Our target is a DUF3037 domain-containing protein from Spirosoma. The site we care about lies where a helix meets a set of strands.

The target's sequence: MSSNYAGIQHILDDLDKNSFISQYDVLKYEHTTVKFQLRLQIKFIDQSVLFTNEYIGSTIRKYAFHWQQFDNQSIIRWDNAPHFPKLSSFPHHKHDYRQALEIVTDSVDISLVEVLTYIHNQLTNL

We start from this 64-residue helical minibinder: QRRSRREFMASPEFQEVVNIIKAAYADSGDADSEDARSKLFARLRRKYPDLTGAEFALALDRVQ

The two are predicted to dock like this:
């Protein structure tokens, strides 16, 4: 997201146009002159679910994007909680649960659009 | 969704939901907290059982 907050209608329009999303709902929305907060639940055509939480204040962006199977088993989580100071991308990181052990790696300051693009690519590579 | 976003936003229900939100903000200094919003949404759903979180978000956006 840019420093200018997108309106909720624009976000919903983008979700409606995504052919890999089967349904979604807005769990939380706040947009004032000084802050933006958005929580979504997005279900994909393979029945996996993405939970999103984004906060944008005047000087900081916080986010968590959690992708999981329909039975709640985690696939990937992207977030920037400052828990992994040794990563070169600190505070941004990615949890990959697809292997036998959880792997935490470098990540970018990732947007909802980039996460949705990643998931789209994963679903087309079935 | 039972109804299109366009139909909802043109409806008297939407305007009434917006008005209820405005009144709630006028009545409370902490109406913009997450807890207050959750309670407001629950109250609105008792009157409008089909109101979705997305529709509530659209009404919140109109109030701003």
């Amino acid at each position: 997201m840019s420093s200018n907050y997108a309106g909720i209608q624009h976000i919903l329009d983008d979700l409606d146009k995504n052919s890999f999303i089967s349904q979604y709902d807005v769990l939380k929305y706040e947009h004032t002159t000084v802050k933006f907060q958005l929580r979504l639940q997005i279900k994909f055509i393979d029945q996996s679910v993405l939970f999103t939480n984004e906060y944008i204040g005047s000087t900081i962006r916080k986010y968590a994007f959690h992708w999981q199977q329909f039975d709640n088993q985690s696939i990937i989580r992207w977030d920037n909680a400052p828990h992994f100071p040794k990563l070169s991308s600190f505070p941004h990181h990615k949890h990959d649960y697809r292997q036998a052990l959880e792997i935490v790696t470098d990540s970018v300051d990732i947007s909802l659009v980039e996460v949705l693009t990643y998931i789209h690519n994963q679903l087309t590579n079935l | 969704q039972r109804r299109s976003r366009r139909e909802f936003m043109a409806s008297p229900e939407f305007q009434e939901v917006v008005n209820i939100i405005k009144a709630a903000y006028a009545d409370s200094g902490d109406a913009d907290s997450e807890d207050a919003r959750s309670k407001l949404f629950a109250r609105l759903r008792r009157k409008y059982p089909d109101l979705t979180g997305a529709e509530f978000a659209l009404a919140l956006d109109r109030v701003q």

On the target, the helix presents I8, Q9, L12, D13 and D16, and the strands add Y24 through T32, plus K35 and R39. Every mutation is in the binder, and each candidate is built from the running best and compared with it. All structures and binding effects are predictions and may be mistaken.

## Candidate 1

R5→L scores about level with the starting design, which remains the running best. The arginine lies against the target's L12 and forms salt bridges with its D13 and D16. With leucine, the binder sits differently and this side chain meets the target's V26, so we are comparing two whole poses.

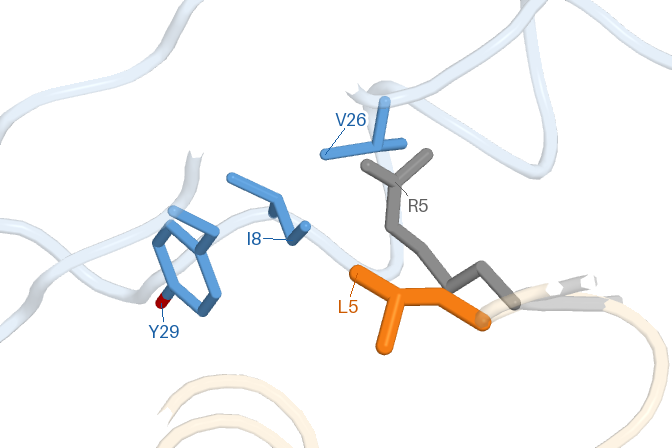
R5→L near the target's I8, V26 and Y29, with the old binder laid onto the new pose, the old side chain gray, the new one orange and target residues blue. Dashes in these pictures mark polar contacts in a single prediction; some don't hold up in repeat predictions, and the text doesn't count them.

## Candidate 2

S4→T + E34→D + R37→Y is predicted to boost binding greatly and becomes the running best. Position 4 has no lasting contact either way, and the shorter acid at 34 keeps its salt bridges to the target's K28 and R39. Position 37 gives up a salt bridge with the target's E30, and the tyrosine instead rests on its K28 and hydrogen-bonds to its Y29 backbone. The binder's L60 lets go of that Y29. A ring against a lysine's hydrocarbon stem is a plausible gain, but we cannot separate the three mutations.

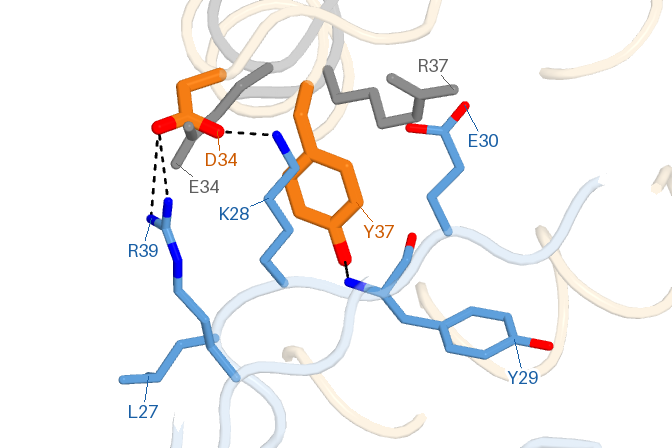
R37→Y and E34→D with the target's K28, Y29, E30 and R39.

## Candidate 3

R5→L + Y25→L + F41→K scores above the running best and replaces it. This time the leucine at 5 stays on the target's L12, a hydrophobic match, while the salt bridges to its D13 and D16 go. Position 25 stays clear of the target, and the new lysine only grazes its V26 and L27. The binder's Q64 also loses a hydrogen bond to the target's H31 backbone. R5→L alone was neutral earlier, so the gain may depend on its companions or the changed background.

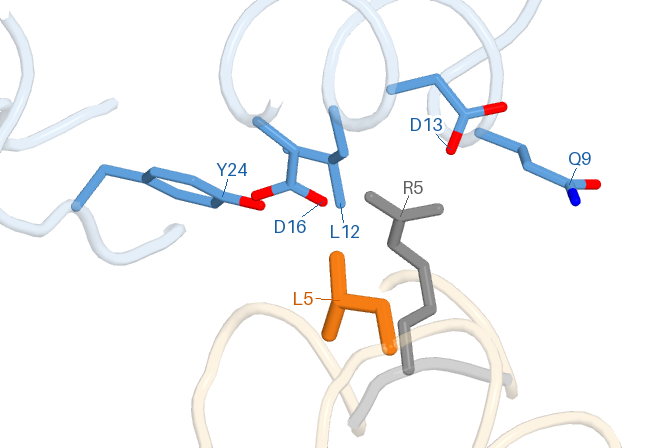
R5→L with the target's Q9, L12, D13, D16 and Y24.

## Candidate 4

A31→S + Y37→W + A57→G is expected to reduce affinity sharply, and we drop it. No reliable pose emerges. In the running best, the binder's A31 skims the target's E30, while its Y37 and A57 both touch the target's Y29. Tryptophan may be too large at 37, and glycine removes a packing methyl group and can loosen a helix.

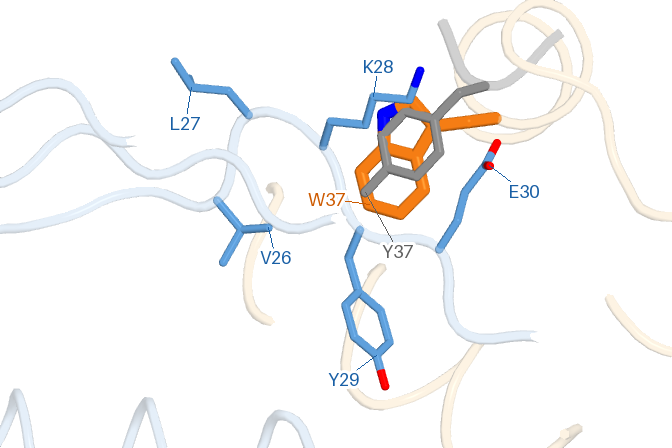
Y37→W with the target's strand from V26 to E30.

## Candidate 5

Y37→F + T52→I + A57→P scores far below the running best and is set aside. Again the binder cannot be placed with confidence. Phenylalanine lacks the hydroxyl that may supply the bond to the target's Y29 backbone, and proline tends to disrupt a helix. The original threonine at 52 only brushes the target's D25. Any of the three could contribute.

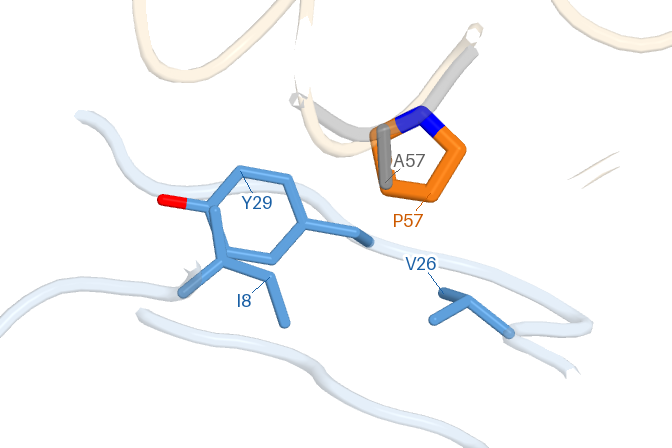
A57→P near the target's I8, V26 and Y29, with the variant laid onto the earlier design's pose.

## Candidate 6

A54→L is predicted to diminish binding severely, so the alanine stays. That alanine makes a backbone hydrogen bond with the target's D25, which brings the two chains close together. With leucine there is no dependable pose, and I infer that the larger side chain has too little room.

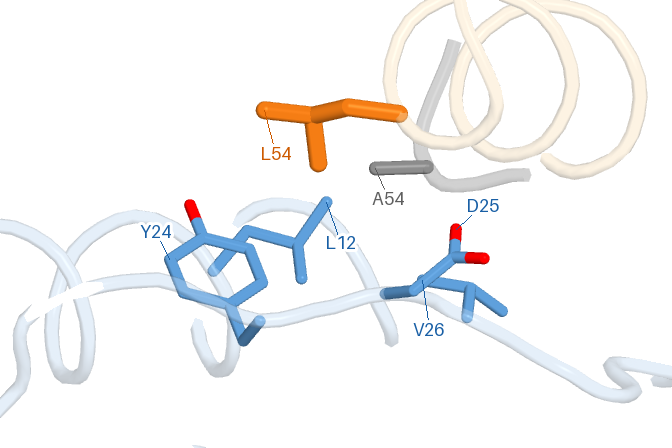
A54→L with the target's L12, Y24, D25 and V26.

## Candidate 7

S38→N is expected to enhance affinity, and we carry it forward. The serine has no regular partner, whereas the asparagine just reaches the target's L27. The binder's D32 also settles against the target's E30. The gain belongs to this one mutation, but such small contact changes hardly explain it.

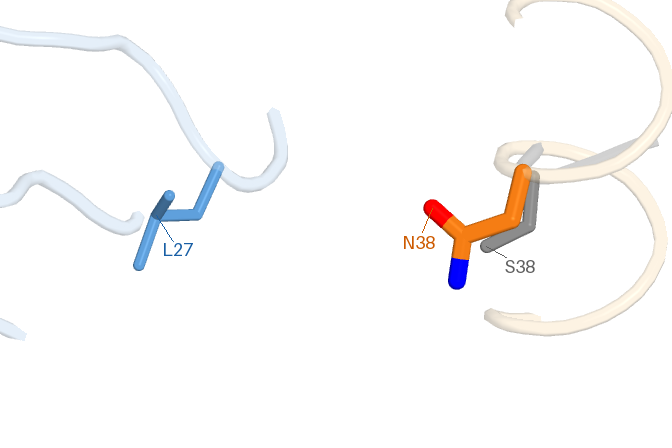
S38→N beside the target's L27.

## Candidate 8

M9→L + A54→L + D61→W scores far below the running best and is discarded. We get no trustworthy pose. The binder's M9 had rested on the target's Q9, and its D61 had touched the target's I8 and hydrogen-bonded to its Y29. A54→L already had this effect alone, so we learn little about the other two.

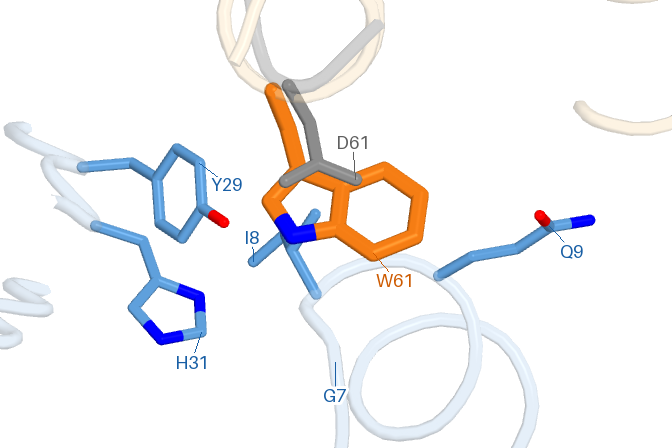
D61→W near the target's I8, Y29 and H31, with the variant laid onto the earlier design's pose.

## Candidate 9

A59→V is predicted to diminish binding greatly and is not kept. Neither side chain holds a contact with the target, and the only interface loss is the binder's D32 against the target's E30. The contacts do not explain so large a drop. Perhaps valine, branched close to the backbone, disturbs the binder's fourth helix.

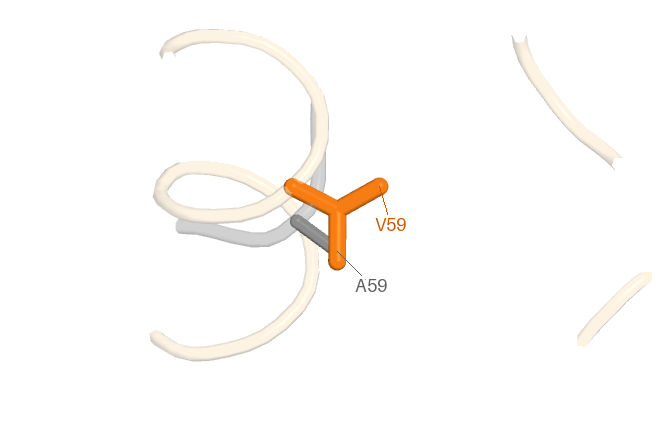
A59→V, with no target residue close enough to draw.

## Candidate 10

L5→R + M9→A + S33→D is expected to reduce affinity substantially, leaving the running best in place. The arginine recovers its salt bridges to the target's D13 and D16 and adds a hydrogen bond to its Y24. Position 33 still only grazes the target's K28. But the alanine at 9 no longer reaches the target's Q9, and the binder's D32, Y37 and L58 lose packing on the target's E30, Y29 and L12, respectively. The new polar contacts, including one from the binder's D61 to the target's I8 backbone, apparently cannot offset the looser fit.

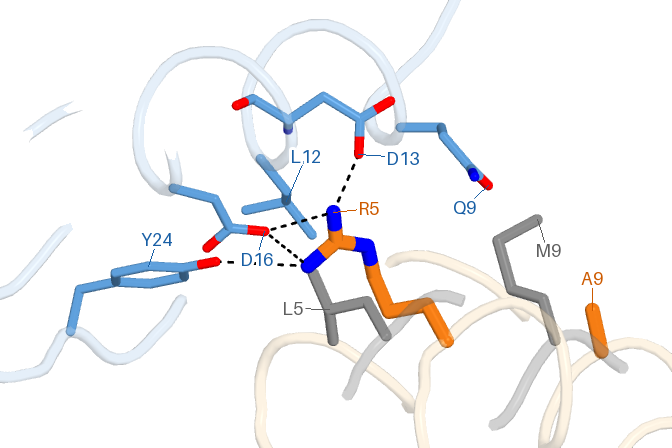
L5→R and M9→A with the target's Q9, L12, D13, D16 and Y24.

## Candidate 11

D61→E scores below the running best, so we keep the aspartate. The glutamate preserves the contacts with the target's I8 and Y29, and adds its G7 and a hydrogen bond to its I8 backbone. Meanwhile the binder's D32 leaves the target's E30. Extra contacts are no guarantee: the longer chain may cost more to hold still.

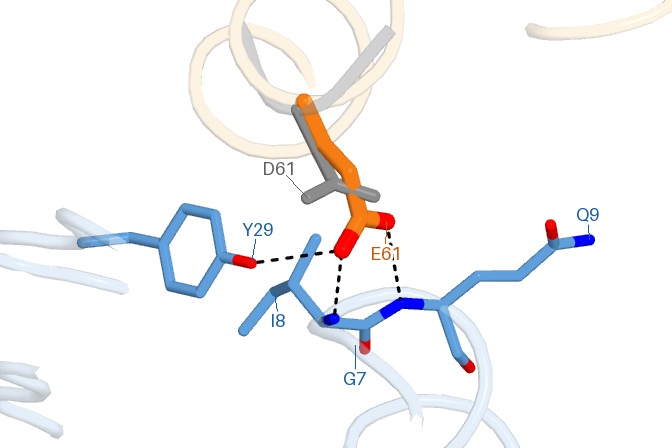
D61→E with the target's G7, I8, Q9 and Y29.

## Candidate 12

P12→E + V18→L + D32→L is predicted to diminish binding, and we pass it over. Positions 12 and 18 stay off the target. Leucine at 32 removes an acid close to the target's E30, keeps the backbone hydrogen bond to its K28 and adds one to E30. The binder's A54 also packs against the target's L12. All this looks favorable, so the cost may lie within the binder's own fold.

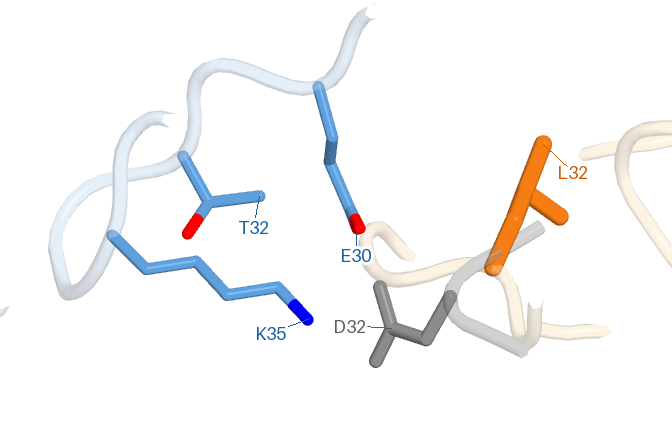
D32→L with the target's E30, T32 and K35.

## Candidate 13

D32→Q + G53→W + A54→V scores far below the running best and goes no further. No credible pose is found. Glutamine would remove the like charge near the target's E30, but the other two mutations add bulk where the binder's G53 makes a backbone hydrogen bond with the target's D25. Crowding there is my likeliest explanation.

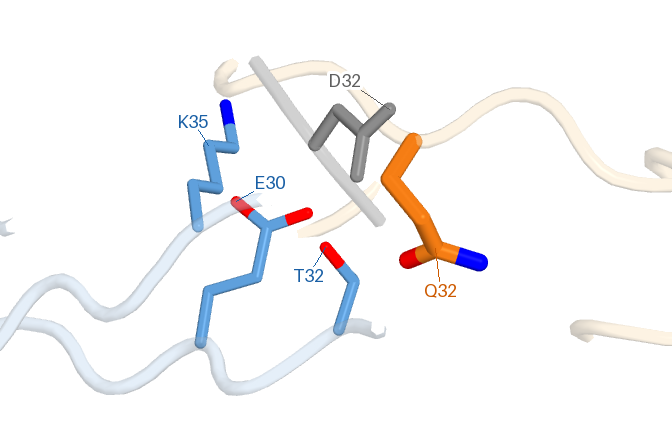
D32→Q near the target's E30, T32 and K35, with the variant laid onto the earlier design's pose.

## Candidate 14

D32→L + A57→M + D61→Y is expected to reduce affinity sharply and is rejected. The binder's position is left uncertain. Besides removing the acid near the target's E30, this enlarges both A57 and D61, binder residues that already touch the target's Y29. They may overfill that space, though we cannot single one out here.

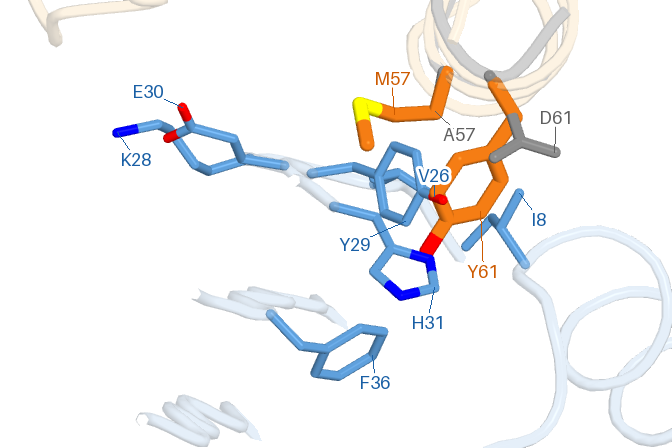
D61→Y and A57→M near the target's I8, V26, Y29 and H31, with the variant laid onto the earlier design's pose.

## Candidate 15

A54→I scores far below the running best, which stands. The alanine lightly touches the target's L12 and Y24 through V26, while the isoleucine presses on its Y24 and V26. In exchange, the binder's L5, D32 and Y37 lose packing on the target's L12, E30 and Y29, respectively. The bulk seems to prop the interface open, consistent with the leucine result.

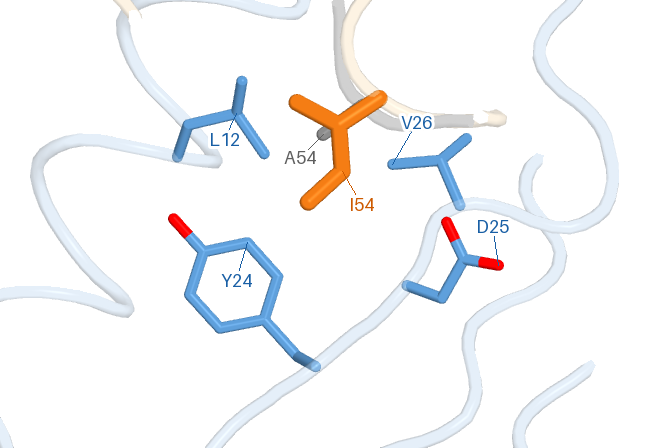
A54→I with the target's L12, Y24, D25 and V26.

## Candidate 16

A31→V + D35→E + Y48→F is predicted to boost binding and becomes the running best. Position 31 skims the target's K28 and E30 before and after, and the other two have no persistent contact, so the interface offers no clear reason. The binder's D32 stops packing on the target's E30 here too, which makes that loss a poor explanation for the earlier drops.

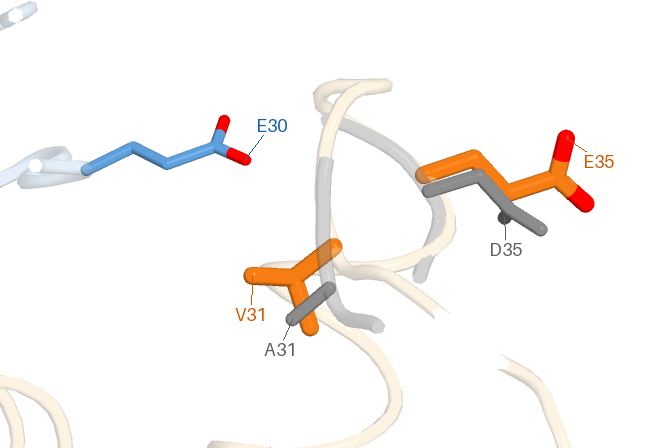
A31→V and D35→E with the target's E30.

## Candidate 17

A57→M is expected to reduce affinity greatly, and the alanine is retained. Its methyl group fits against the target's V26 and Y29, whereas methionine yields no convincing pose. This mutation alone could therefore account for candidate 14. The glycine and proline variants, though never tried singly, also fit a need for a small, helix-friendly residue.

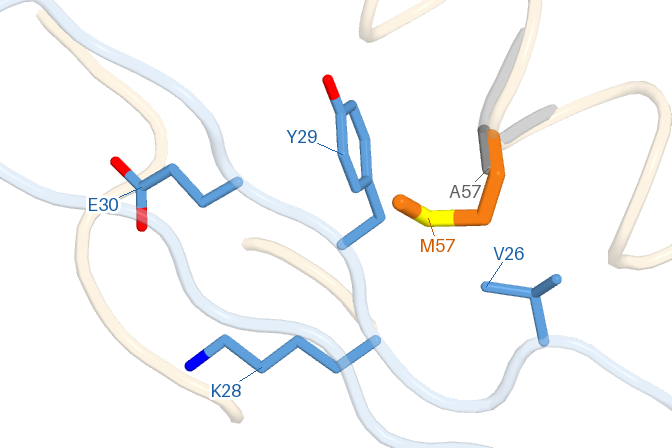
A57→M near the target's V26, K28, Y29 and E30, with the variant laid onto the earlier design's pose.

## What the target wants

The overall best is candidate 16, which also carries the mutations of candidates 2, 3 and 7. It scores far above the start, with a confidently modelled interface.

Its sequence: QRRTLREFMASPEFQEVVNIIKAALADSGDVDSDEAYNKLKARLRRKFPDLTGAEFALALDRVQ

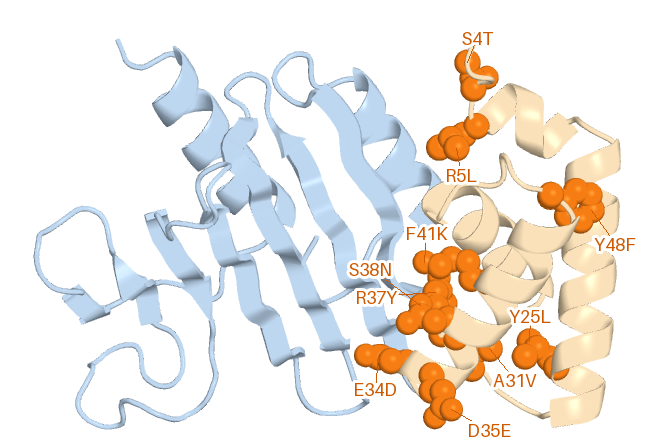
The final complex, with the target pale blue, the binder pale orange and side chains that differ from the start as orange spheres.

The predictions favor a close fit along the binder's fourth helix. Its G53 bonds through the backbone to the target's D25, with a small A54 next door. Its A57 sits on the target's V26 and Y29, and a short acid at 61 hydrogen-bonds to that tyrosine.

Along the strands, the favored design has a tyrosine at 37 for the target's K28 and Y29, and an acid at 34 for its K28 and R39. The binder's D32 pairs with the target's K35 despite the nearby E30, and its Q64 again reaches the target's H31 backbone. On the target's helix, L12 and Q9 take hydrophobic packing from the binder's L5, M9 and L58, while D13 pairs with the binder's R6. Most of these preferences were never tested singly. Asparagine at 38 was, and it is favored over serine.

Above all, the predictions argue against bulk at 54 and 57, and they also disfavor valine at 59 and a longer acid at 61. Added contacts seem to be a poor bargain here when they cost the packing already in place.